# Amino acid replacements in a minibinder against an AraC family regulator

The target is a bacterial AraC family transcriptional regulator, or possibly one domain of it: MSAELLIAERFALDDLSFVEMVVWQLEAPVAGCEHALKYRLAYVIEGRCVVRYDNEAGKGDHRHIGGREMQYTFRSLDALQIDFWSDVSEREARK

The starting design is an 82-residue minibinder: QLSDEELVEEFFSRLTDLLERIGERNPRFRFRVVDIRYDPKTKRFRVRLRSENDPRIEFEVEVTRLNLAAVFAQAKKALLRR

The site combines target strands, including E9, F11, L13 and M21, with a helical stretch from L77 to A93. All structures and binding changes here are computed predictions, not laboratory measurements.

Each mutant is compared with the parent, the best design so far, and its replacements are kept only if it ranks better. Replacements are always in the binder. The first parent is the starting design, which the model cannot place confidently on the target.

## N to R at position 67 and A to D at position 69

This double mutant ranks worse. It adds opposite charges to a loop and the second helix, but neither parent nor mutant docks reliably, so contacts cannot explain the decline.

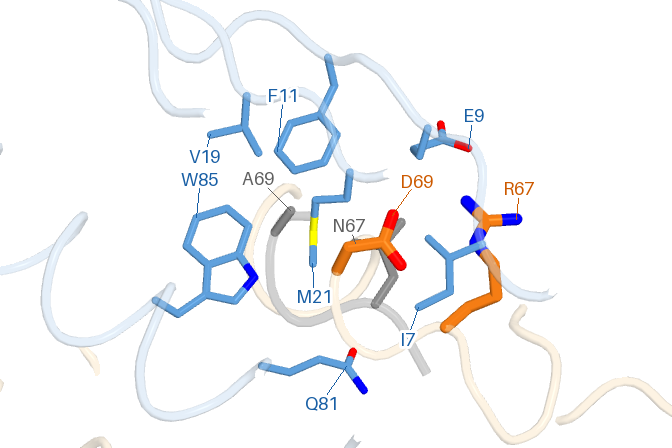
Replacements at 67 and 69 near target E9, F11 and Q81, with old side chains gray, new ones orange and target residues blue. These views use one predicted model apiece and draw its polar contacts as dashes; the description keeps to bonds found in a majority of the models.

## A to S at position 70

Serine at 70 leaves the ranking about the same. The second helix gains a hydroxyl, and the binder's placement remains uncertain.

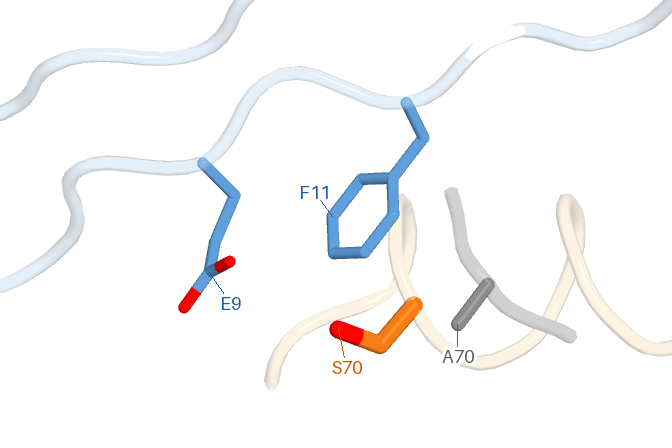
A to S at position 70, with target E9 and F11.

## I to V at position 22

With valine at 22, the score hardly moves. The first helix loses a methyl group, and there is still no dependable pose to interpret.

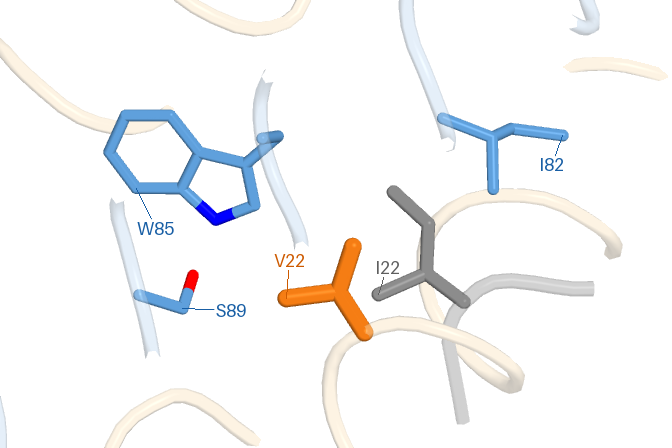
I to V at position 22, with target I82, W85 and S89.

## L to V at position 66 and L to R at position 68

These two replacements are inferior by the score. One loop leucine shrinks and the other becomes charged, but with docking unresolved, the cause is unknown.

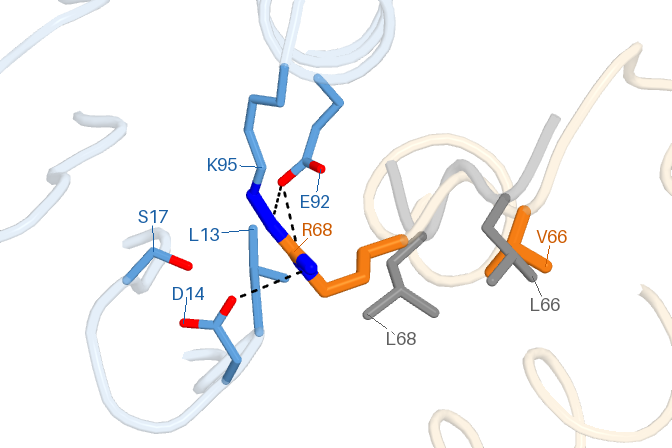
Replacements at 66 and 68 near target L13, D14 and E92, with the parent laid onto the new pose.

## K to L at position 77

Leucine at 77 is predicted to stabilize the complex greatly, and this mutant becomes the parent. The binder now docks confidently, with L77 of its second helix against target L13. Leucine can probably cover this hydrophobic side chain without the cost of stripping water from a charged lysine.

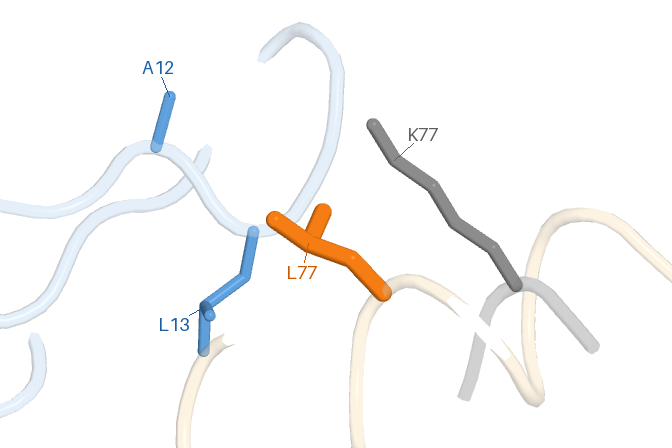
K to L at position 77, with target A12 and L13.

## L to Y at position 18 and A to I at position 73

The pair ranks far worse. Binder L18 rests on target D78 and I82, whereas tyrosine meets Q81 and I82. Binder A73 lies against target F11 and W85, and isoleucine reaches V19 and M21 as well. Elsewhere, binder I22 loses target I82, and binder N67 loses its hydrogen bond to target E9. The added bulk may disturb a close fit, though neither replacement can be blamed individually.

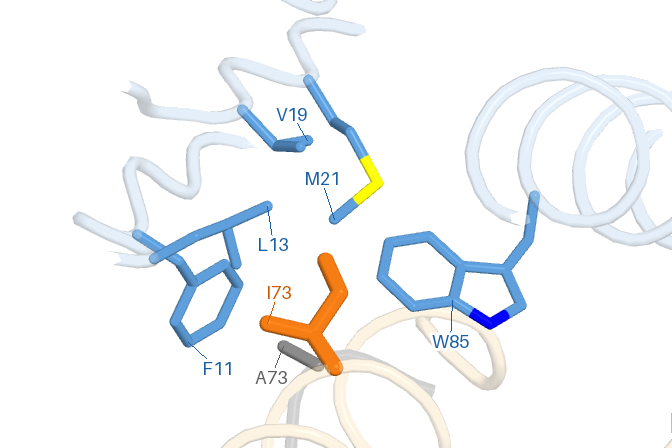
A to I at position 73, with target F11, V19, M21 and W85.

## I to S at position 22

Serine at 22 is predicted to destabilize the complex greatly. Isoleucine covers target I82 and W85, while serine only grazes I82. Binder R21 moves against I82, but a small polar residue at 22 probably leaves this hydrophobic patch poorly covered.

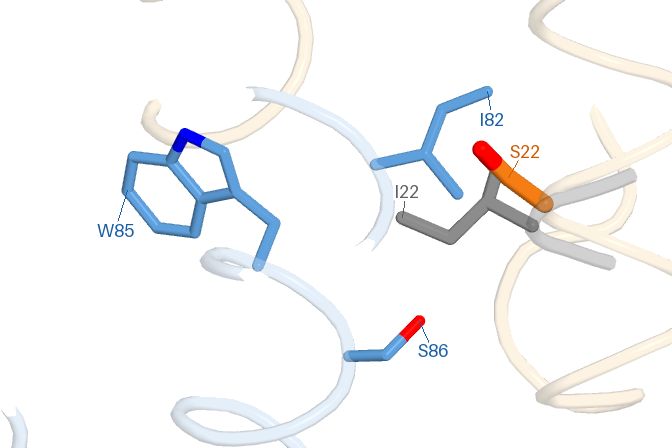
I to S at position 22, with target I82, W85 and S86.

## L to Q at position 68

The glutamine mutant is far inferior by the score. The backbone of binder L68 hydrogen bonds to target Q81, and the mutant no longer docks reliably. Glutamine could make the same backbone bond, so leucine's role may be to support the loop's shape.

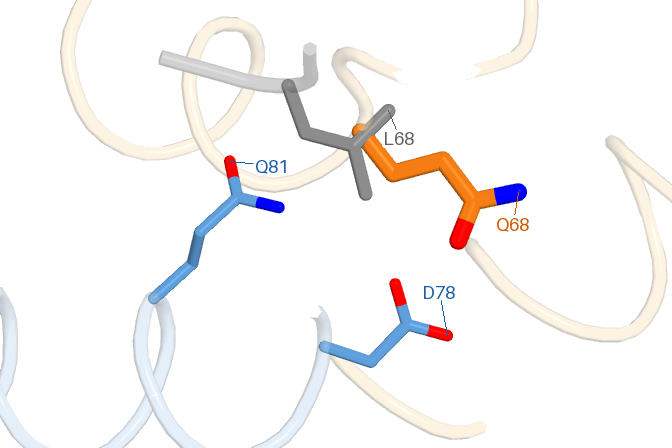
L to Q at position 68, laid onto the parent's pose, with target D78 and Q81.

## A to S at position 69

This mutant ranks better and becomes the parent. Alanine touches target E9, F11 and M21; serine keeps the last two, and binder I22 gains target S86. Serine is small enough for this spot and can favor the start of a helix, but the contacts do not clearly explain the gain.

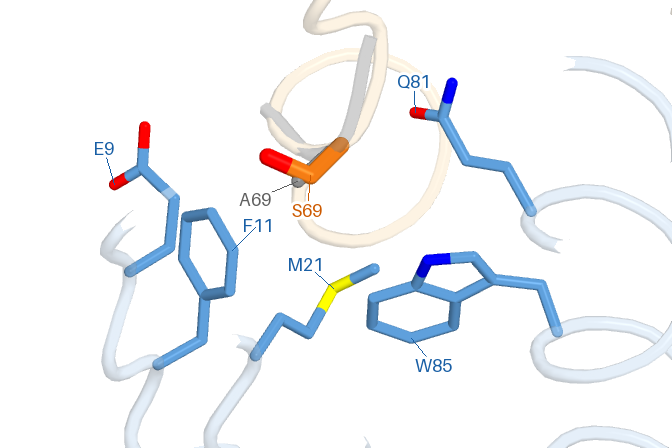
A to S at position 69, with target E9, F11 and M21.

## R to Y at position 25 and A to V at position 70

Together these replacements rank far worse, and the binder loses its defined placement. In the parent, R25 forms salt bridges with target D83 and D87 and lies against S86, while A70 just brushes target F11. Tyrosine cannot form salt bridges, and branched valine suits helices less well than alanine. Either could contribute.

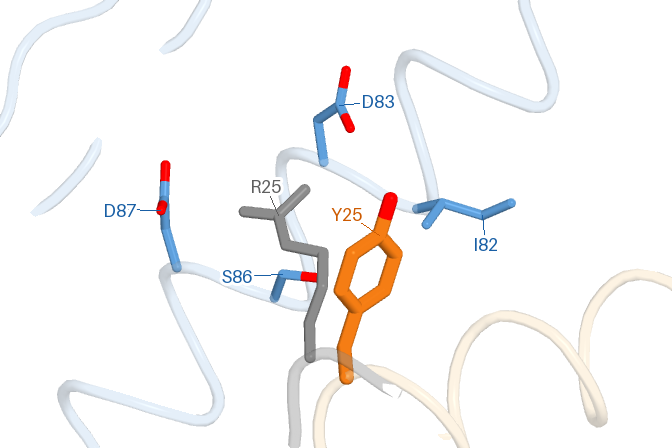
R to Y at position 25, with target D83, S86 and D87.

## T to R at position 64

Arginine at 64 is predicted to weaken the complex sharply. Neither residue at this loop position touches the target consistently, yet the pose shifts. Binder R65 gains a salt bridge to target E4, while binder R14, I22 and R25 lose target D78, S86 and D87, respectively. The effect seems indirect, perhaps through loop shape.

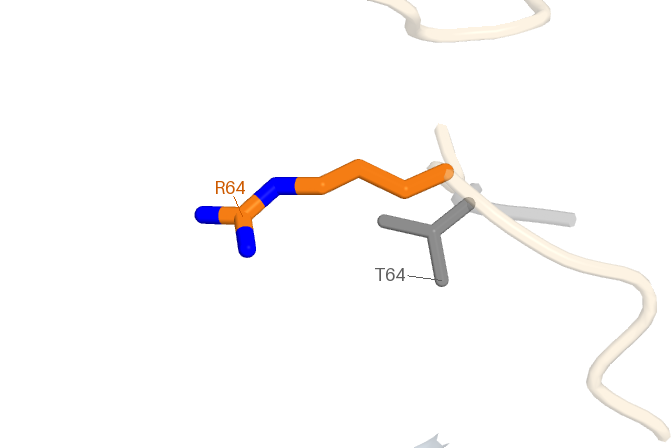
T to R at position 64, with the parent laid onto the new pose and no target residue close enough to draw.

## L to M at position 18 and A to R at position 70

Superior by the score, this double mutant becomes the parent. Methionine keeps leucine's contacts with target D78 and I82. Arginine lies against target F11, which alanine scarcely reaches, and forms a salt bridge with E9. Binder I22 and F72 lose some packing. The new charge pair is a plausible source of the gain, but neither replacement is tested alone.

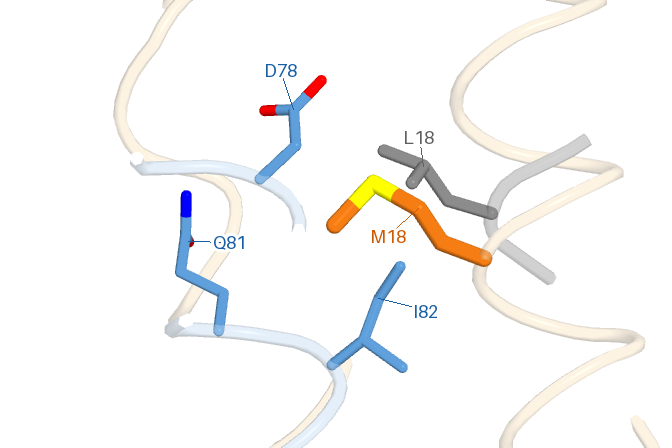
L to M at position 18, with target D78, Q81 and I82.

## L to V at position 66 and L to K at position 80

The combination is predicted to destabilize the complex. Valine keeps the backbone hydrogen bond to target Q81 but loses leucine's contact with L6. Lysine trades packing on target L13 for salt bridges with D14 and E92. Binder N26 and F29 also lose contacts with target S89, and binder K76 loses a hydrogen bond to target V88. These losses may outweigh the new charge pairs.

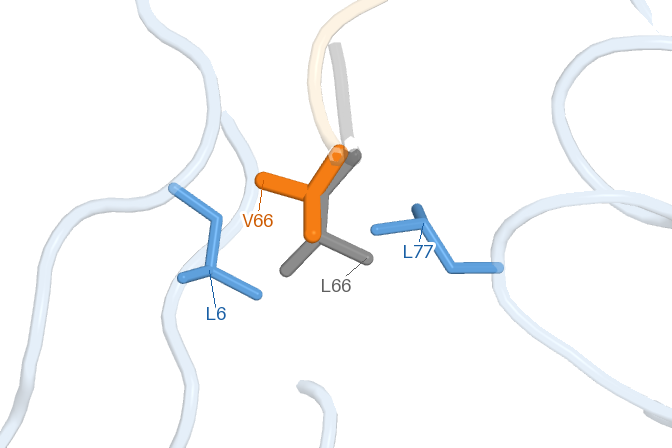
L to V at position 66, with target L6 and L77.

## F to Y at position 72

Tyrosine at 72 ranks far worse. Both rings lie against target W85. Binder S69 gains a hydrogen bond to W85, but binder F29 and L80 lose target S89 and L13. The added hydroxyl may be hard to accommodate here without shifting the rest of the interface.

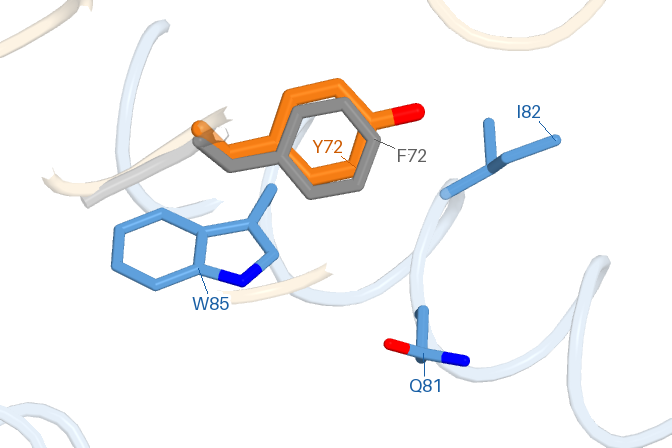
F to Y at position 72, with target Q81, I82 and W85.

## K to L at position 76 and L to K at position 80

This exchange is predicted to stabilize the complex and gives the new parent. Binder K76 lies on target L13 and V88 and hydrogen bonds to the backbones of V88 and R91; leucine instead rests on L13 and E92. Binder K80 again leaves L13 to pair with target D14 and E92, despite the like charge of K95 nearby.

Lysine at 80 thus appears in both a worse and a better mutant, so its partner replacement matters. Here leucine may supply hydrophobic cover for target L13 while the charge moves toward the acidic residues.

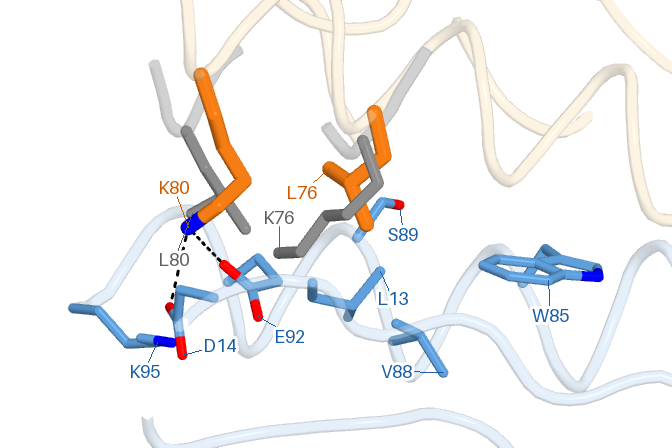
Replacements at 76 and 80, with target L13, D14, E92 and K95.

## L to Y at position 76

By the score, tyrosine at 76 is far inferior. It keeps leucine's contacts with target L13 and E92 and adds a hydrogen bond to E92. However, binder K80 loses its salt bridge to E92 and its packing on target D14. The large ring may crowd out the lysine.

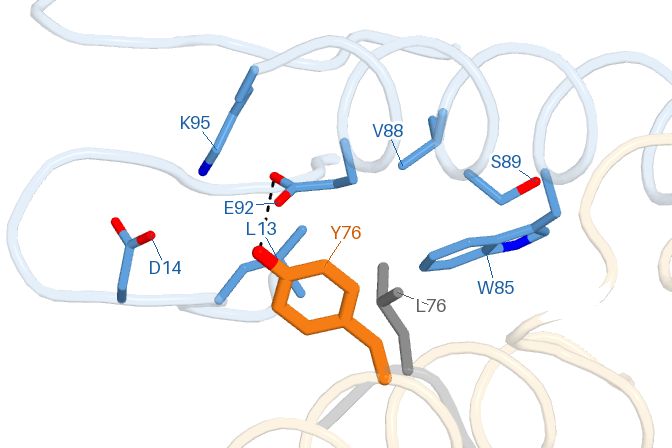
L to Y at position 76, with target L13, D14 and E92.

## I to V at position 22, with the binder docked

Valine again ranks about level with its parent. Like isoleucine, it touches target I82, and binder L76 gains target S89. Set beside the serine mutant, this suggests that hydrophobic character matters more here than one methyl group.

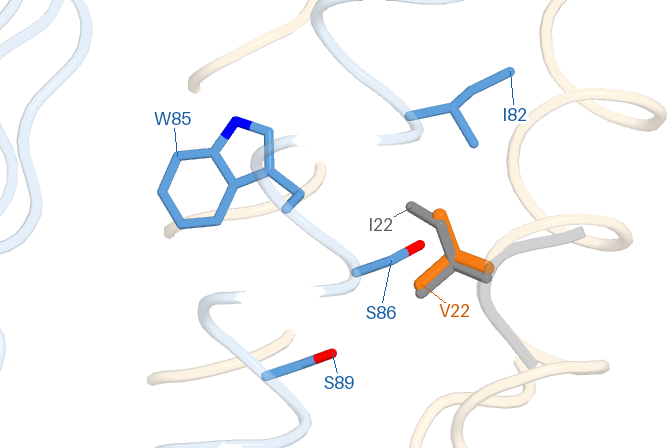
I to V at position 22, with target I82, W85 and S86.

## L to I at position 76

Isoleucine at 76 makes no clear predicted difference. It retains target L13 and E92 and adds W85, while binder R21 comes near the like charge of target R75. Either aliphatic side chain appears to fit.

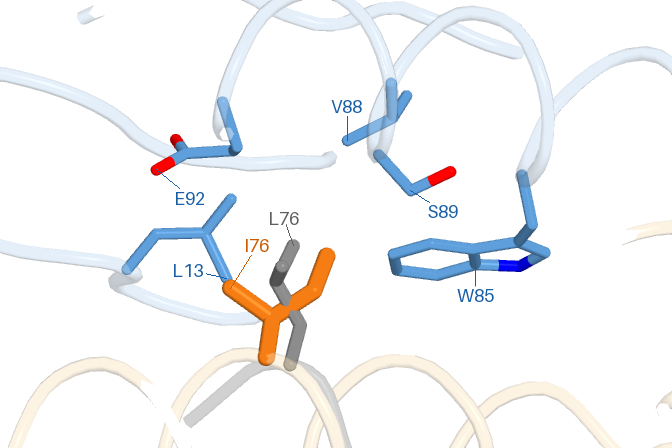
L to I at position 76, with target L13, W85 and E92.

## What the target wants from a binder

The best design carries M18, S69, R70, L76, L77 and K80. It ranks far better than the start and has a confidently predicted interface: QLSDEELVEEFFSRLTDMLERIGERNPRFRFRVVDIRYDPKTKRFRVRLRSENDPRIEFEVEVTRLNLSRVFAQALLALKRR

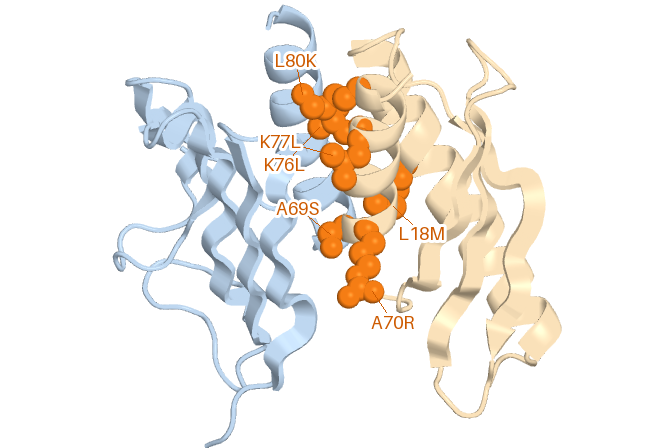
The final complex, with the target pale blue, the binder pale orange and replaced side chains as orange spheres.

The predictions favor a hydrophobic core with complementary charges around it. On the binder's second helix, leucine at 77 and leucine or isoleucine at 76 cover target L13. Binder F72 meets target W85, and the small S69 and A73 fit against target F11. On the first helix, methionine at 18 and isoleucine or valine at 22 cover target I82.

Around this core, binder R14 pairs with target D78, R70 with E9, and K80 with D14 and E92. Binder R25 rests on target S86, and N26 and F29 on S89. In the loop, binder L66 and L68 make backbone hydrogen bonds to target Q81, and N67 bonds to target E9.

The predictions disfavor lysine at 77, serine at 22, glutamine at 68, arginine at 64 and tyrosine at 72 or 76. The paired changes at 18 and 73, and at 25 and 70, also fare poorly, with individual blame unresolved. A new contact is best judged alongside the contacts it displaces.